The binder, an antibody Fv, covers a helix, an acidic loop and the neighbouring strands of a transport-associated protein from Haliscomenobacter.

Target sequence: MISDEVLQPIEIQKKDIELALAGNESLDTNDIEVIVSGSNVKLVGQVNTWLQREEAGRIASNAAGVKSLDNELMVTFNEEYVY

Starting design: VH: QVQLQQSGADLVRPGASVKLSCTASGFKIKYTYMHWVKQRPEQGLEWIGRIRPVLGEIKYAPKFQDKATLTADTSSNTAYLQLSSLTSEDTAVYYCGRGKSISSWGQGTTLTVSS VL: DIVMTQSQKLMSTSVGDRVSITCKASQIVDDYLAWYQQKPGQSPKPLIYLASIRFTGVPDRFTGSGSGTDFTLTINNVQSDDLADYFCLQYYDTPLTFGAGTKLELK

Predicted starting complex, target first:
Amino acid sequence: MISDEVLQPIEIQKKDIELALAGNESLDTNDIEVIVSGSNVKLVGQVNTWLQREEAGRIASNAAGVKSLDNELMVTFNEEYVY
Amino acid sequence: QVQLQQSGADLVRPGASVKLSCTASGFKIKYTYMHWVKQRPEQGLEWIGRIRPVLGEIKYAPKFQDKATLTADTSSNTAYLQLSSLTSEDTAVYYCGRGKSISSWGQGTTLTVSS
Amino acid sequence: DIVMTQSQKLMSTSVGDRVSITCKASQIVDDYLAWYQQKPGQSPKPLIYLASIRFTGVPDRFTGSGSGTDFTLTINNVQSDDLADYFCLQYYDTPLTFGAGTKLELK
């Protein structure tokens, strides 16, 4: 058991999550907002596919200090993209 | 195929109001920031404000707080910029834009205010 | 308001050259800095966000660097199609503010 009084908690760095998301070629991160609250991360915004939603969640949850993820990304669909 | 289609050029008289529109396709404006930007040759690009419809959040640049009103109609996927008490200083090209960094821009709407 | 200063208003170059366009913020903006290209009669075209990340479809000869207050857009192997105005934007804090622009022209 590690005492919290002895160790600096790992603080989530919003920018690190944003950079990790931007490094994934399948994601367009301009519609994804990362909200950090303590050890929790919330993703809000929109993506085009369920795979993109899951991949964004995986990337965010793997970041240092993240203990929980609230993935509120909407998978949006416009008929102009359906072929 | 993200696209922002803006309303056409407009010629208005001083003292009037105008409402410019920006209709989005390829994404839902409800879940993103929608920005408005003014451009004049000598003044460059000036950020007017942004709206985030899902949160009901609107922010204005101080210069535009008494000039501009931003609204959004999520059912028609259309953002609006209303400009009031028009003067010659409001003659400009107005752009809408989307995203945290403005990642997509409309084609621009030329507004001319003349007597 | 955060003031964005592009100290060079006009830069002359030749096809094939490497040019660097700078942008300085009056306060720390971390990495929340974007770059745009604009040609006459057109809307701005996005190039870079988060100081160094290219928007989709932007050629890799465009690179962004810097953090905090000092930022650089570098264009390697300049093409005639790159002759345009270039603007930075900080989106760290509202109001969002643009640099006045740097015009790139052919020698």

All structures and binding outcomes here are predicted, not measured. Numbering is sequential along each chain. Binder residues carry VH or VL, and unprefixed residues belong to the target.

Initially, VL lies against K15, E18, L19 and A22 of the helix. VH meets E18, the acidic stretch from D28 to E33, and a patch formed by G45, Q46, M74 and T76. Each step modifies the template, the best design so far, and is compared with it.

## Step 1

With VH K28W and VL L50N, predicted affinity falls sharply. In the template, VH K28 rests on T76 and VL L50 on E18 and L19. The variant cannot be placed reliably, so its contacts offer no explanation.

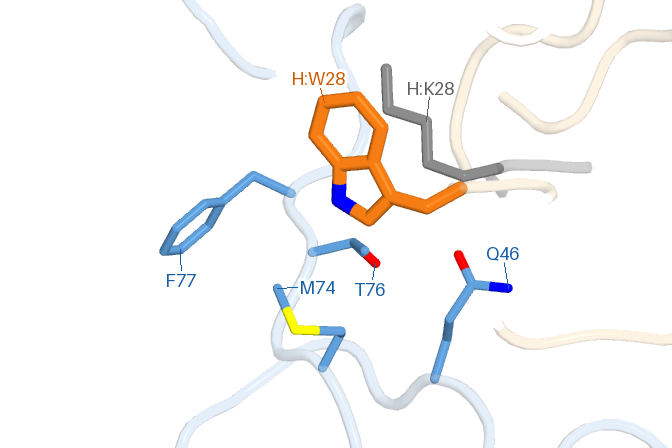
VH K28W near Q46, M74, T76 and F77, with the old side chain gray, the new one orange and target residues blue. Throughout, dashed lines are the polar contacts of just the one model drawn; the discussion ignores those that don't recur across predictions.

## Step 2

VH R52H/V54N is predicted to improve binding greatly and becomes the template. VH R52 gives up its salt bridge to E33, and both new residues only graze V44. Elsewhere, VH L55 now packs against V44, and VH K100 against I32 and E33. The benefit may come from this closer seating of other residues, although neither substitution is tested alone.

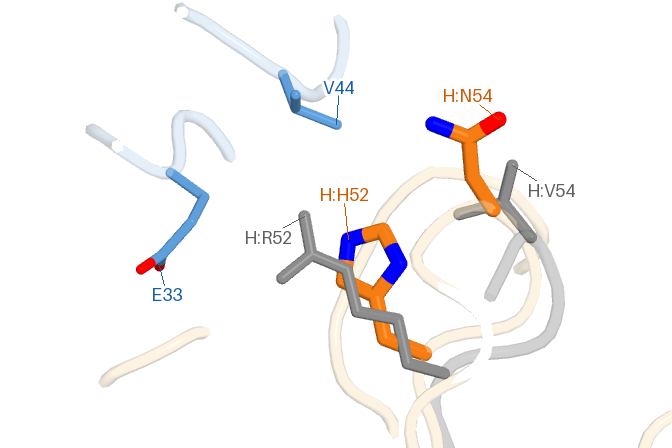
VH R52H/V54N beside E33 and V44.

## Step 3

VH Y31Q/T32L is expected to hurt considerably. Glutamine keeps the tyrosine's contacts with G45 and M74 but loses Q46 and T76, while leucine touches D31 without threonine's hydrogen bond. Losing both a broad ring and a hydroxyl partner for the aspartate plausibly explains the result.

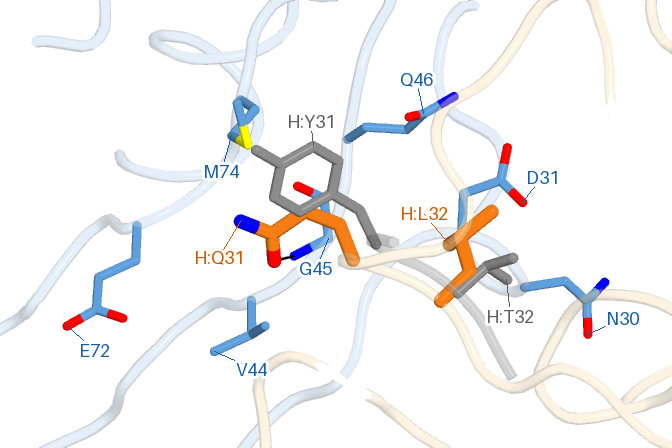
VH Y31Q/T32L with D31, G45, Q46 and M74.

## Step 4

Predicted affinity for VH T32K/G99D is much lower. The lysine forms a salt bridge to D31, but the new aspartate sits close to that same carboxylate, and VH R98 loses its bridge to D28. Repulsion may outweigh the added charge pair.

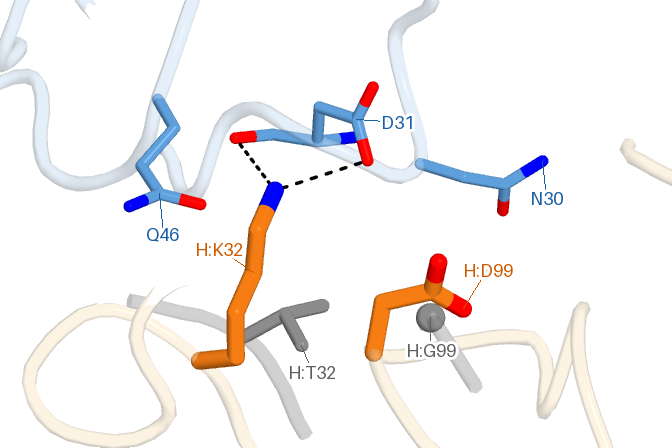
VH T32K/G99D near N30, D31 and Q46.

## Step 5

VH K28L/H52Y with VL D30W/Y32W is predicted to be very harmful. VH L28 preserves the lysine's contacts, and VH Y52 hydrogen-bonds to the G45 backbone. However, VL W32 lies on K15 without the former hydrogen bond to E18, and VL L50 leaves E18 and L19, suggesting a poorer fit along the helix.

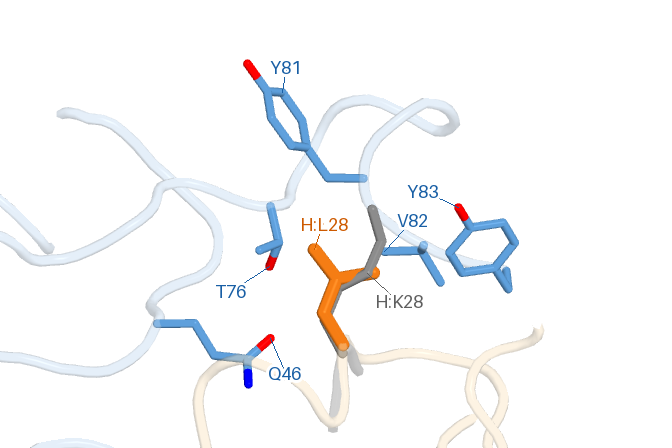
VH K28L with Q46, T76 and nearby target residues.

## Step 6

Combining VH G99Q/S103H with VL Y32H/Y49I lowers predicted affinity steeply. The replaced residues lie against N30, D31, E18 and A22. No dependable model of the complex emerges, leaving the cause open.

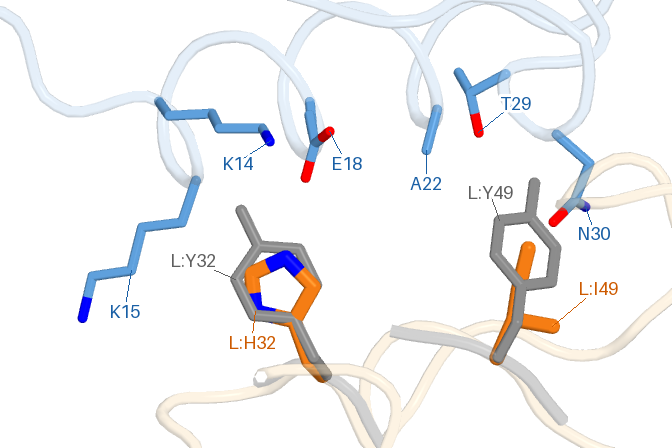
VL Y32H/Y49I overlaid on the template's pose, near E18, A22, T29 and N30.

## Step 7

VH N54V/K100I/S101Q plus VL Y32G is predicted to impair binding severely. The new arrangement is uncertain, but the substitutions remove both the VH K100 salt bridge and the VL Y32 hydrogen bond to E18, which may leave that carboxylate without polar partners.

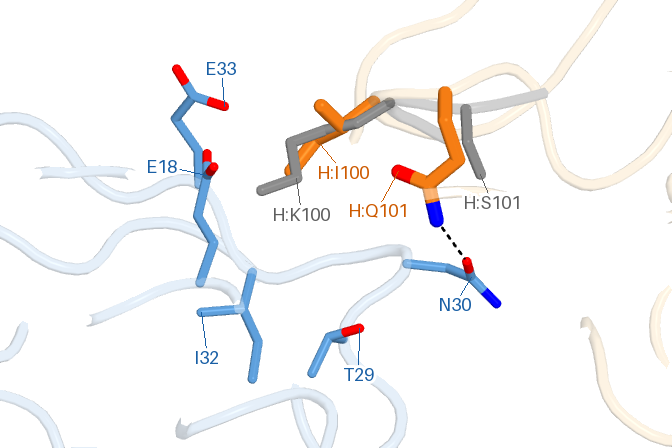
VH K100I/S101Q beside E18, N30, I32 and E33.

## Step 8

Under VH Y31T/S101A, predicted affinity drops markedly. Threonine hydrogen-bonds to Q46 but does not reach T76, and alanine retains only the backbone hydrogen bond to N30. Reduced coverage of the patch and the missing serine hydroxyl could both contribute.

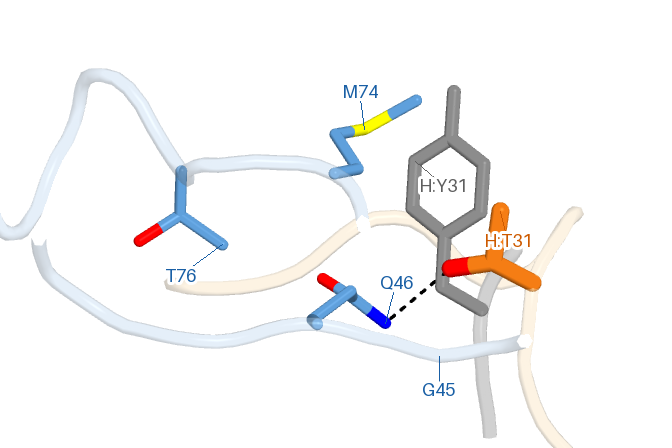
VH Y31T against G45, Q46, M74 and T76.

## Step 9

VH Y31M/T32K is expected to hurt substantially. Methionine covers the tyrosine's patch except for T76. The lysine loses threonine's hydrogen bond to D31 and here forms no salt bridge, while VH K100 loses its packing against I32 and E33. An opposite charge nearby thus does not guarantee pairing.

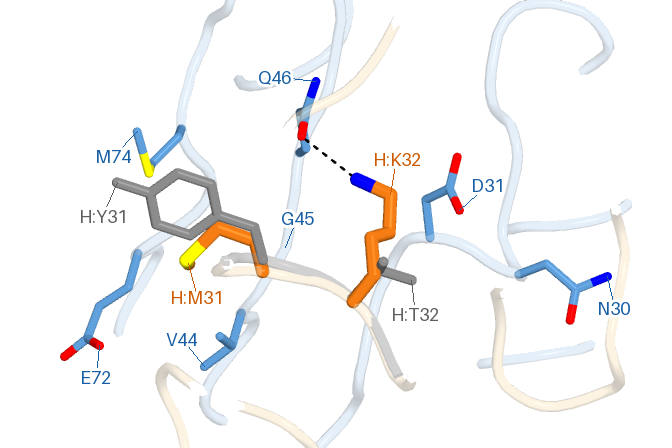
VH Y31M/T32K with D31, G45, Q46 and M74.

## Step 10

VH K28N/G99S with VL I53V/Y91R is predicted to be harmless but no better, so the template stays. VL R91 adds a salt bridge to E18, and VH S99 a hydrogen bond to D31. Meanwhile, VH positions 28 and 31 lose T76, and VH K100 loses its packing against I32. Gains and losses may cancel.

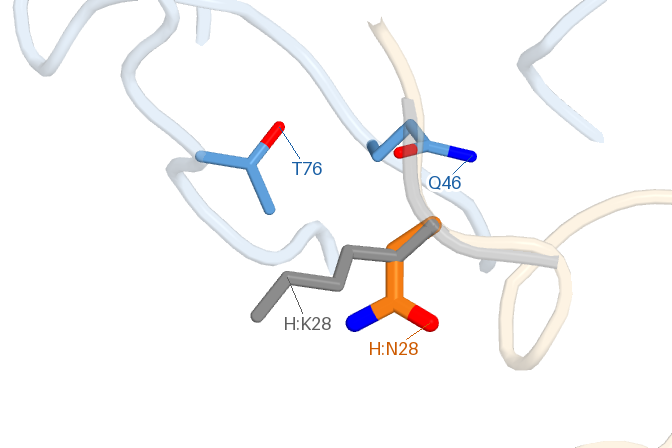
VH K28N beside Q46 and T76.

## Step 11

With VH T32L/L55E and VL Y32F/Y49F, predicted affinity is far lower. Packing replaces the hydrogen bonds from VH T32 to D31 and from VL Y32 to E18, probably a poor trade beside carboxylates. VH E55 exchanges the leucine's V44 contact for a salt bridge to K42, but also approaches the like-charged E72.

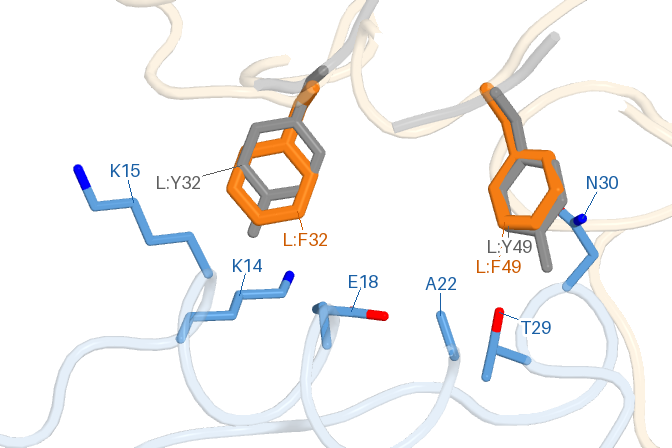
VL Y32F/Y49F near K14, K15, E18, A22, T29 and N30.

## Step 12

VH G99T/K100M is predicted to be strongly harmful. Threonine settles against N30 and D31, but methionine keeps only the E33 contact, losing the lysine's salt bridge to E18 and hydrogen bonds to N30 and I32. Since the two long side chains are similar in size, the missing charge is a likely cause.

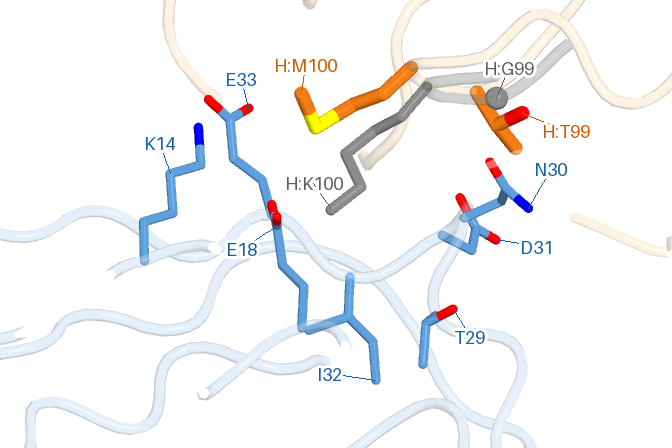
VH G99T/K100M among E18, N30, D31, I32 and E33.

## Step 13

With VH E57D/I58L and VL I53V/Y91R, predicted affinity rises, and all four substitutions enter the template. VL R91 forms a salt bridge to E18 where tyrosine has no stable contact, and VL V53 keeps A22. VH K100 gains a bridge to E33, VH L55 packs against E33, and VH Y31 adds a backbone hydrogen bond to Q46.

Neither substituted VH residue steadily touches the target. The same VL pair brings no net change in step 10, so the accompanying VH substitutions appear to matter, perhaps indirectly.

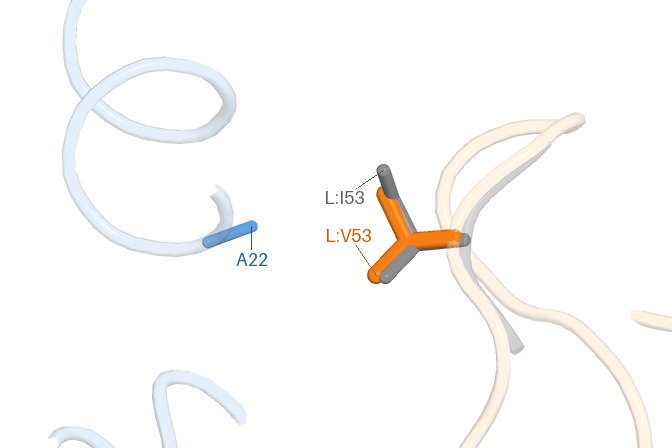
VL I53V beside A22.

## Step 14

VL L50A/F55H is expected to hurt greatly. Alanine loses the leucine's packing against E18 and L19, whereas VL position 55 only brushes N30 before and after. The VH K100 bridge to E33 also disappears. Lost helix contact is the simplest reading, though the histidine may contribute.

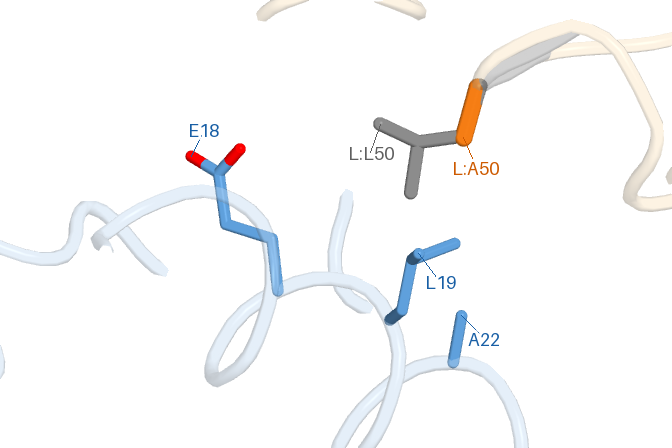
VL L50A facing E18, L19 and A22.

## Step 15

For VH R98V with VL Y32I/Y49K/L50P, predicted affinity falls a long way. No trustworthy placement is obtained. Valine cannot reproduce the arginine's salt bridges to D28 and D31, and the VL substitutions all replace helix contacts, so both regions may suffer.

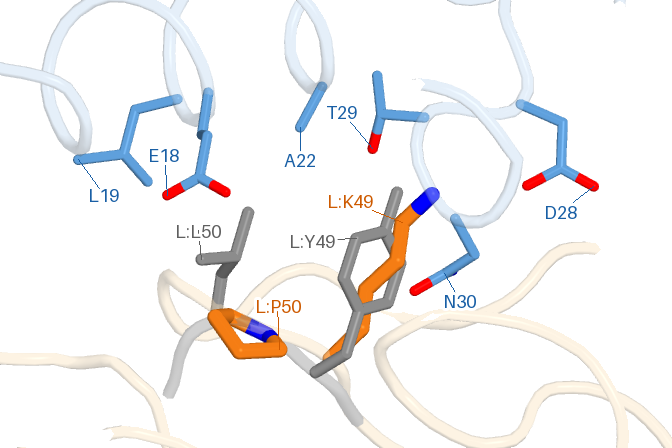
VL Y49K/L50P overlaid on the template's pose, near E18, L19, A22 and T29.

## Step 16

VH N54L/K100S plus VL D30Y/L50K is predicted to impair binding heavily. The modelled complex is too uncertain to interpret. Possible causes include removal of the lysine that pairs with E18 and E33, and of the leucine that covers L19.

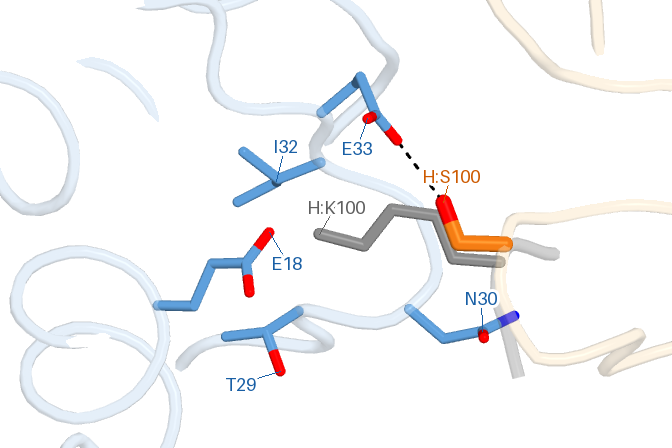
VH K100S with E18, T29, N30, I32 and E33.

## Step 17

VH F27Y/Y31W/G99K with VL Y49F gives much lower predicted affinity. VH K99 forms salt bridges to D28 and D31, but VH R98 loses D28 and VH T32 loses its hydrogen bond to D31, suggesting that the lysine displaces existing partners. Tryptophan, despite its size, keeps only Q46 and M74 of the tyrosine's patch.

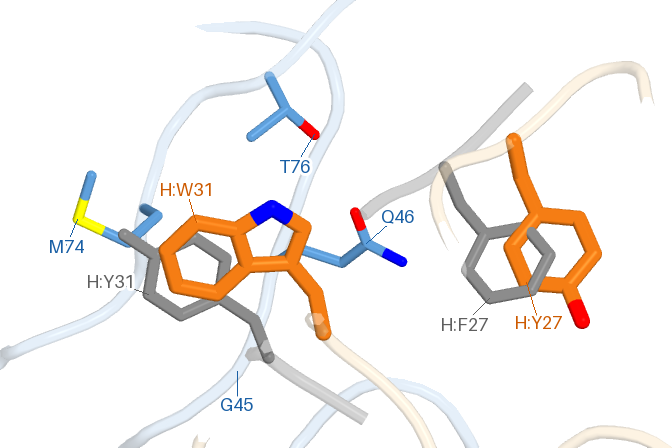
VH F27Y/Y31W against G45, Q46, M74 and T76.

## Final design

The best design comes from step 13 and carries VH R52H/V54N/E57D/I58L and VL I53V/Y91R. Its predicted affinity is far higher than the starting design's, and its interface is modelled with moderate confidence.

Final sequence: VH: QVQLQQSGADLVRPGASVKLSCTASGFKIKYTYMHWVKQRPEQGLEWIGRIHPNLGDLKYAPKFQDKATLTADTSSNTAYLQLSSLTSEDTAVYYCGRGKSISSWGQGTTLTVSS VL: DIVMTQSQKLMSTSVGDRVSITCKASQIVDDYLAWYQQKPGQSPKPLIYLASVRFTGVPDRFTGSGSGTDFTLTINNVQSDDLADYFCLQRYDTPLTFGAGTKLELK

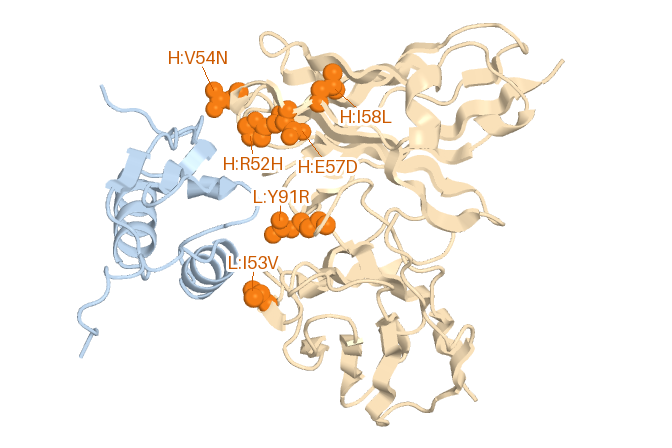
The final complex, with the target pale blue, the binder pale orange and side chains that differ from the start as orange spheres.

## What the predictions favor

Because substitutions always come in groups, preferences at single positions are inferences. The predictions favor well-placed positive charges against the acidic surface: VH R98 for D28 and D31, VH K100 for E18 and E33, and VL R91 for E18. Hydroxyl groups complete this network, with VH T32 bonding to D31, VH Y33 to E33, VH S101 to N30, VL Y32 to E18 and VL Y49 to T29.

Around this polar centre, they favor tyrosine at VH 31 across G45, Q46, M74 and T76, and leucines at VH 55 on V44 and VL 50 on the helix. Histidine at VH 52 with asparagine at VH 54 is preferred to the starting pair, while either valine or isoleucine serves at VL 53.

Designs are predicted to fare poorly when they remove the VH K100 charge, replace VH Y31 or VL L50, or strip hydroxyls from beside carboxylates. The same holds for acidic or bulky residues at VH 99, where only serine appears tolerable in place of glycine. A new salt bridge is not expected to help if it displaces established partners or brings like charges together.